Researcher: What is the target, and where does the binder sit?

Modeller: It is a RimI-like ribosomal protein S18 acetylase from Halomonas. The site spans several strands, nearby loops and a helix.

Researcher: The target sequence is: MSQPQVGVWHASRAELARRGRLVRDLVREEQARQQGTLIQGINLEAYLDRILARDEFVLLEVEGRLCGFCAFYIHDLTLDSAFITLLLLAPEVRGCGLCRQVLAGVAEVARHRGFEYLTLWGRHDRVDTLRLYQRMGFRALASSDCGEVFMRMAIIERSPLAMTPVPAPAVS

The starting 73-residue minibinder is: MNPEEQRQFDDLARQFRERLERFKRNPSEGRLSKIADIAKEIQNFEAETGSDEAFYLFMEALRAIDDAIAALQ

The predicted pose of the binder on its target:
Amino acid sequence: MSQPQVGVWHASRAELARRGRLVRDLVREEQARQQGTLIQGINLEAYLDRILARDEFVLLEVEGRLCGFCAFYIHDLTLDSAFITLLLLAPEVRGCGLCRQVLAGVAEVARHRGFEYLTLWGRHDRVDTLRLYQRMGFRALASSDCGEVFMRMAIIERSPLAMTPVPAPAVS
Amino acid sequence: MNPEEQRQFDDLARQFRERLERFKRNPSEGRLSKIADIAKEIQNFEAETGSDEAFYLFMEALRAIDDAIAALQ
């Protein structure tokens, strides 16, 4: 029985453009699954327009299907940190160590470009997500009154291959 | 930006600068939290309006947060 084919890579602009509708569909599906609370305070399509135009993406495919991504902003070289705008995996691929692989891809892009950290906003009301970020190496550094937590992870120069992904159950 | 969006942007920029000055005068986790809060409001405003000026202000706010964290250590 063969292992599922997994692809994690930093998408070119052309690769992203060809997959833009699929990226939007992943976000729309999760927004609906979370009853409108994944992306708050702004129009969802305007948000998607901006991140697809401005951010770089590491994409996750499983068996040829787009199942996740990390959108990140990395064009301000005056900062020590690349900013993760949105990290999203489809529910069926969670708990398989794939989040760590996606983040490793982002970290490698950032490291190659001389960045020292990855940063993101976590949400106080998403306790399991905050714990996942902490397991990945993010530390909470500041909180906002609106329920956001600014978190930062140091980029490890050496490959995280010494870190074993948490295996998923044998069902996929 | 239309005039209403310009007024809202100007208010966000003013709030950011005021909170940053308060932090610089007396650094604390609470004052850092106020900077983080306005940074998030600026980000939401940028995403909704598409304003380049708001995007640059958001980048400035991210830099201020990094500096403030360092100052508290």

Modeller: All structures and outcomes here are computed, not measured. Substitutions are always in the binder, and each candidate is compared with the parent sequence, the best so far.

Researcher: Binder E48 only grazes target I42. Is E to L at position 48 a gain-of-affinity substitution?

Modeller: Yes, predicted affinity improves, and L48 enters the parent sequence. It makes no steady contact, so the interface offers no clear explanation.

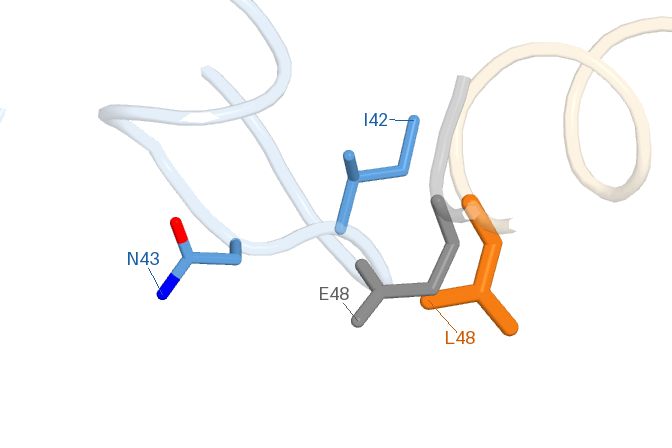
E to L at position 48 near target I42 and N43, with the old side chain gray, the new one orange and target residues blue. Here and below, any dashes link polar atoms that lie close in one sampled model; the text goes by what most predictions agree on, which may be fewer bonds.

Researcher: Binder L62 rests on target F83 and F150. Gain, loss or no change from L to K at position 62?

Modeller: A large predicted loss, so L62 stays. No reliable binding arrangement emerges, probably because burying a charge against these rings is costly.

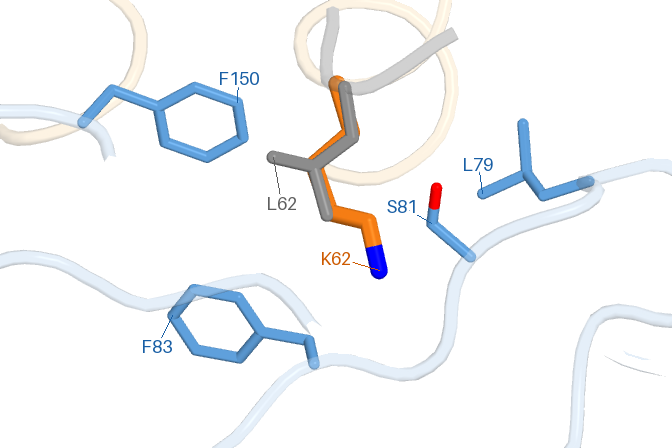
L to K at position 62, with target F83 and F150.

Researcher: Binder S33 brushes target S143, and D66 hydrogen-bonds to target S81. With S to A at position 33 and D to Q at position 66, would the binder hold more firmly?

Modeller: Yes, far more firmly in the prediction, and both carry forward. A33 only skims the target, while Q66 keeps the S81 bond, adds one to R152 and lies against F150. Glutamine's longer reach may help, though neither change is isolated.

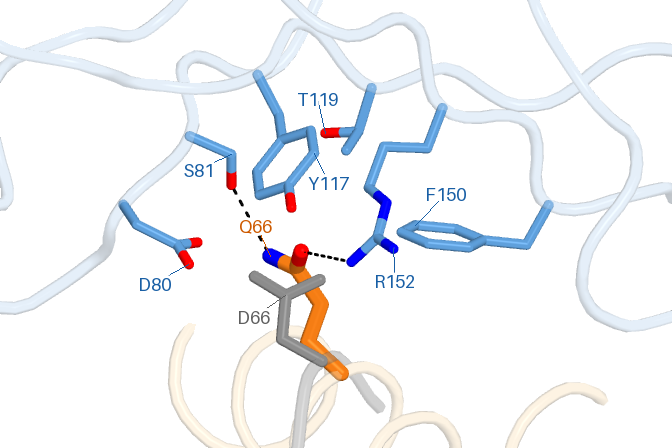
D to Q at position 66, with target S81, F150 and R152.

Researcher: Binder M59 leans on target Y73. M to F at position 59: keep or toss?

Modeller: Toss; predicted binding worsens. The ring reaches target L79 and F83 as well as Y73, so the contacts do not explain the loss.

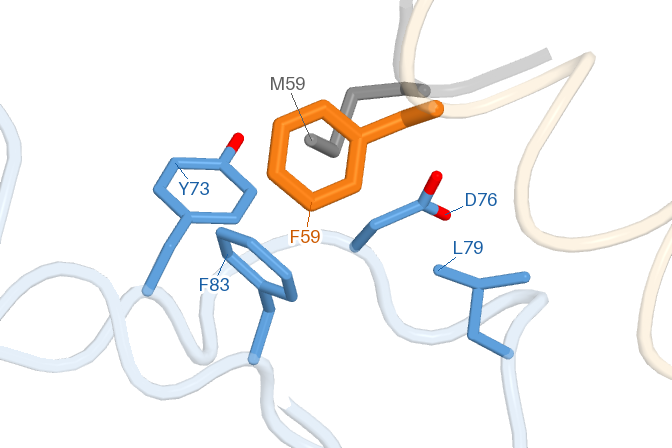
M to F at position 59, with target Y73, L79 and F83.

Researcher: Binder F58 meets target F83, while R63 bonds to target T78 and touches L79. Do F to V at position 58 and R to N at position 63 raise affinity?

Modeller: No, predicted affinity falls, and both are dropped. V58 loses steady contact, and N63 keeps L79 but not the T78 bond. Either side chain may be too short.

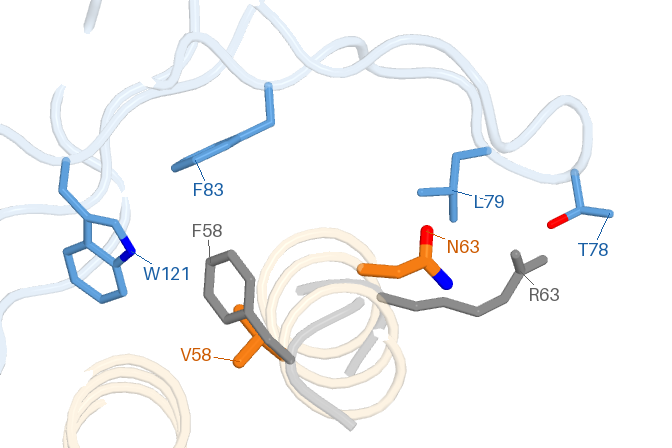
F to V at position 58 and R to N at position 63, with target T78, L79 and F83.

Researcher: Binder A36 touches target W121; A47 touches target I42, and its backbone bonds to R50. Gain, loss or no change from A to L at position 36 with A to F at position 47?

Modeller: A predicted gain, and both join the parent sequence. L36 spreads over target W121, A142, S143 and S144, while F47 nestles among target I42, Y47, R50, I51 and T85. Together they probably fill space the alanines leave empty.

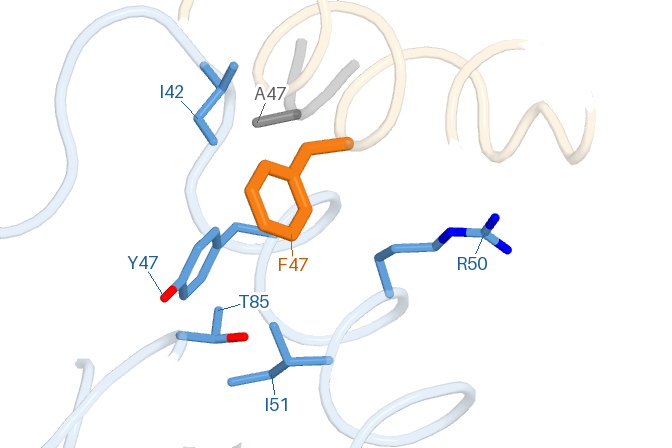
A to F at position 47, with target I42, Y47, R50, I51 and T85.

Researcher: Binder A33 now sits against target S144, and L36 covers W121 and A142 through S144. Would A to T at position 33 with L to I at position 36 tighten the hold?

Modeller: No, the modelled hold is weaker, so neither stays. T33 bonds to the target's S143 backbone, but I36 loses S143 and binder F47 loses target T85. Branching close to the backbone may fit poorly here.

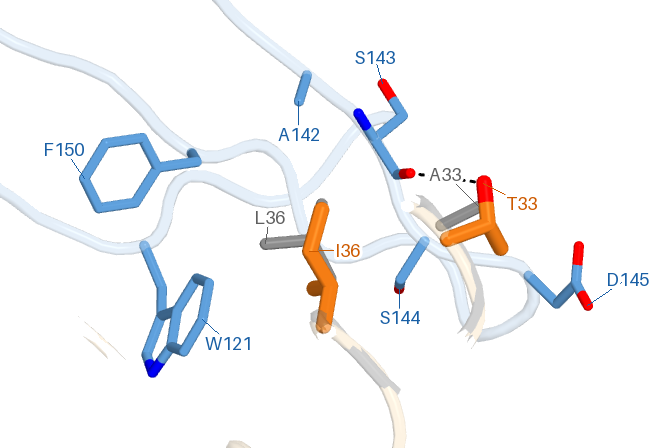
A to T at position 33 and L to I at position 36, with target W121, S143 and S144.

Researcher: Binder L48 now contacts target I42, and M59 contacts Y73. L to E at position 48 with M to F at position 59: keep or toss?

Modeller: Either; predicted binding is about the same, and the parent sequence stands. E48 still meets I42, and F59 adds target L79. Each residue fared worse in an earlier comparison, so their effects may depend on the surrounding sequence.

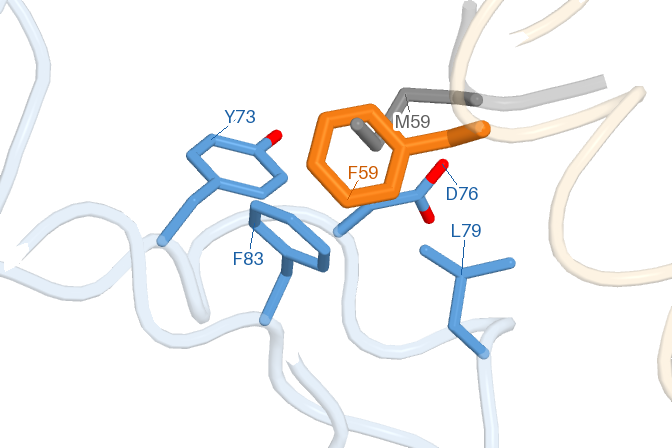
M to F at position 59, with target Y73, L79 and F83.

Researcher: Binder M59 touches target Y73, and I69 covers target L141, A142 and F150. Do M to H at position 59 and I to E at position 69 improve affinity?

Modeller: No, predicted affinity drops sharply, and both are discarded. H59 keeps Y73, but E69 retains only L141. A charge on that nonpolar patch is a plausible cause, though histidine may contribute.

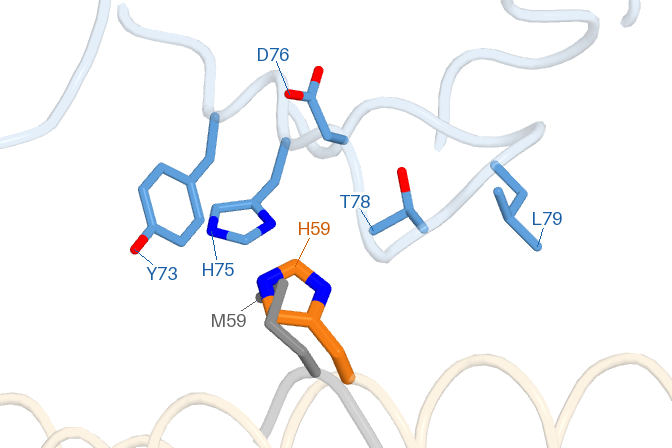
M to H at position 59, with target Y73 and D76.

Researcher: Binder K40 lies along target W121 and E148, and D52 forms salt bridges with target R50 and R54. Gain, loss or no change from K to R at position 40 with D to S at position 52?

Modeller: A predicted loss, so neither is kept. R40 gains a salt bridge to E148, but S52 merely brushes R54. Losing the acid beside those arginines may outweigh the new pairing.

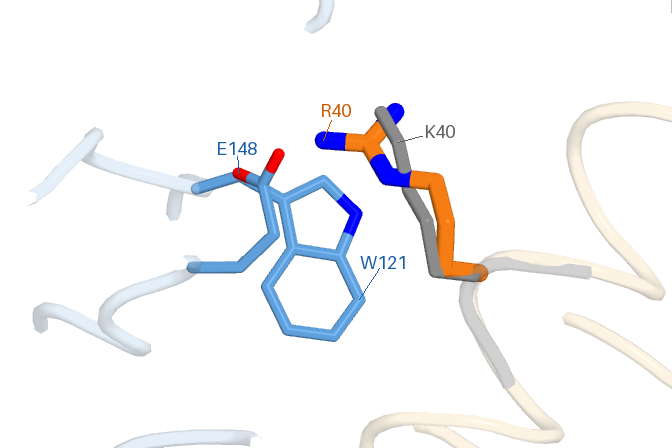
K to R at position 40, with target W121 and E148.

Researcher: Binder L32 touches target A142, and M59 touches Y73. Would L to F at position 32 with M to R at position 59 give a firmer grip?

Modeller: No, a far weaker one in the prediction, and the parent sequence stands. Both keep their partners, and R59 adds a salt bridge to target D76. However, binder A33, L36 and A39 lose contacts, suggesting that one or both larger residues shift their helix.

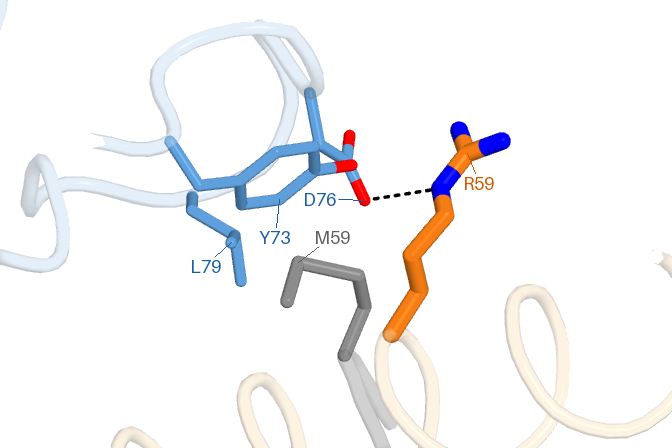
M to R at position 59, with target Y73 and D76.

Researcher: Binder S51 skims target R50, and I65 rests on target F150. S to A at position 51 with I to Q at position 65: keep or toss?

Modeller: Toss; predicted binding is much worse. A51 only grazes target R54. Q65 bonds to target W121, while binder Q43 loses its bond to that ring and L36 loses contact with it. Glutamine may disrupt the packing there, though it is not tested alone.

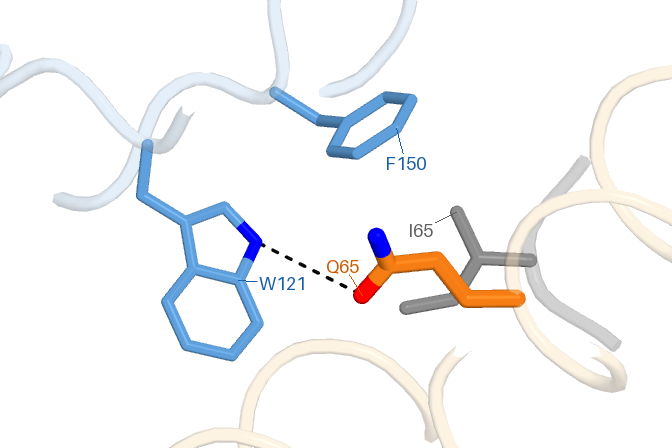
I to Q at position 65, with target W121 and F150.

Researcher: Binder D37 bonds to target S144 and the backbone of D145 and C146, close to D145's negative charge. Is D to N at position 37 a gain-of-affinity substitution?

Modeller: No, predicted affinity is about unchanged, and D37 stays. Asparagine removes the repulsion but loses the C146 bond, and these may cancel.

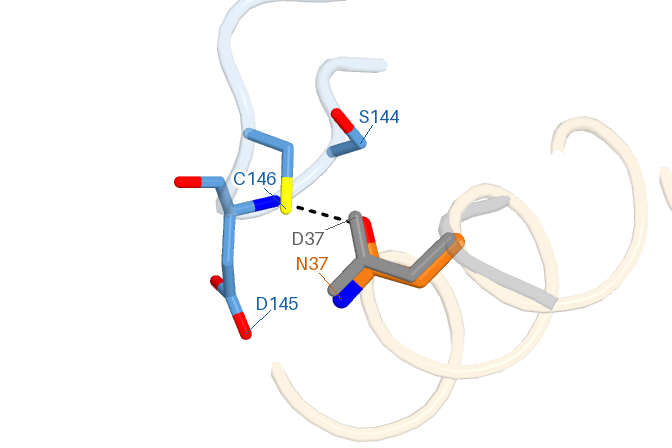
D to N at position 37, with target S144, D145 and C146.

Researcher: Binder L62 lies on target F83. Gain, loss or no change from L to F at position 62?

Modeller: Essentially no predicted change, so leucine remains. F62 also reaches target L79, S81, T119 and F150, suggesting that extra nonpolar bulk fits but adds little.

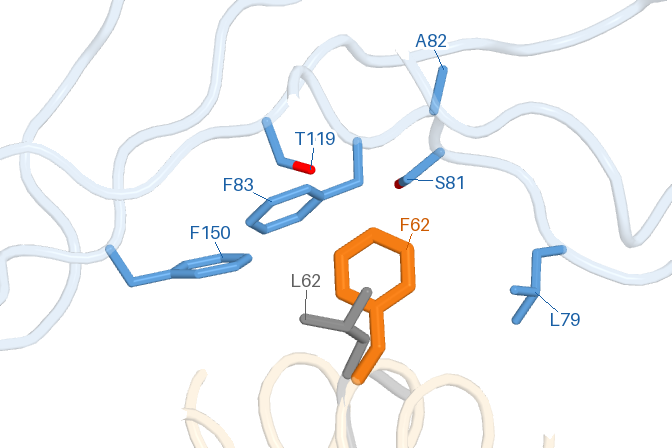
L to F at position 62, with target L79, F83 and F150.

Researcher: Binder M59 still meets target Y73. Would M to Q at position 59 make it hold more firmly?

Modeller: No, about as firmly in the model, and M59 stays. Q59 only brushes Y73 and its neighbours, while binder R63 trades its bond with target T78 for a salt bridge to D76. Close packing at position 59 seems dispensable.

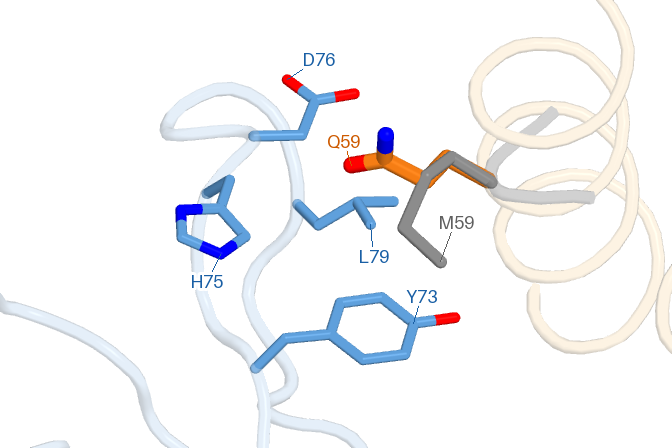
M to Q at position 59, with target Y73 and D76.

Researcher: Binder A33 touches target S144, and F47 sits among target I42, Y47, R50, I51 and T85. A to S at position 33 with F to A at position 47: keep or toss?

Modeller: Toss; predicted binding worsens. S33 hydrogen-bonds to target S143 and D145, but A47 scarcely reaches the target. Emptying that pocket probably hurts, although both reversions come together.

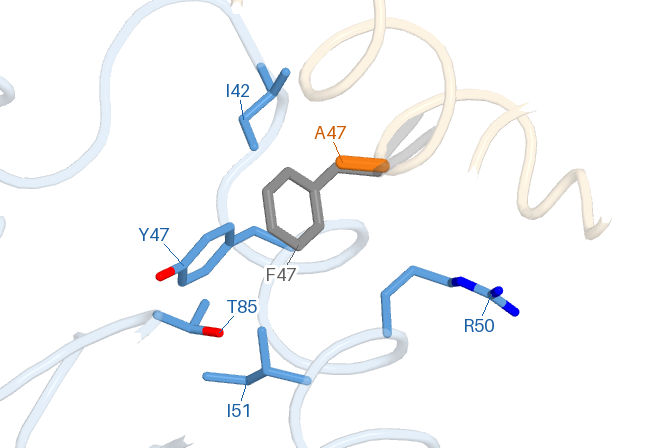
F to A at position 47, with target I42, Y47, R50, I51 and T85.

Researcher: Which design is best overall?

Modeller: The one carrying A33, L36, F47, L48 and Q66. Its interface is confidently modelled, and it is predicted to bind far better than the start.

Its sequence is: MNPEEQRQFDDLARQFRERLERFKRNPSEGRLAKILDIAKEIQNFEFLTGSDEAFYLFMEALRAIQDAIAALQ

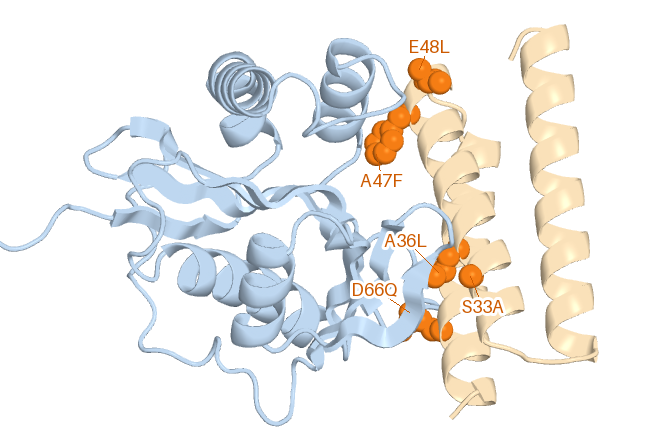
The final complex, with the target pale blue, the binder pale orange and side chains that differ from the start as orange spheres.

Researcher: What does this target want from a binder?

Modeller: The predictions favor nonpolar cover for its aromatic surface: binder L36 on W121, F58 and leucine or phenylalanine at 62 on F83, and I65 and I69 on F150. They also favor a large ring at binder position 47, beside target I42 and Y47. Around these, they favor a small residue at 33, Q66 reaching target S81 and R152, and an acid at 52 facing target R50 and R54. Most of these preferences are inferred from paired substitutions.

Binder position 37 tolerates asparagine, and 59 tolerates glutamine. The predictions argue against charge at 62 and probably 69, a polar residue at 65, and shortening 47 or the 58 and 63 pair. Added contacts alone do not ensure better predicted binding.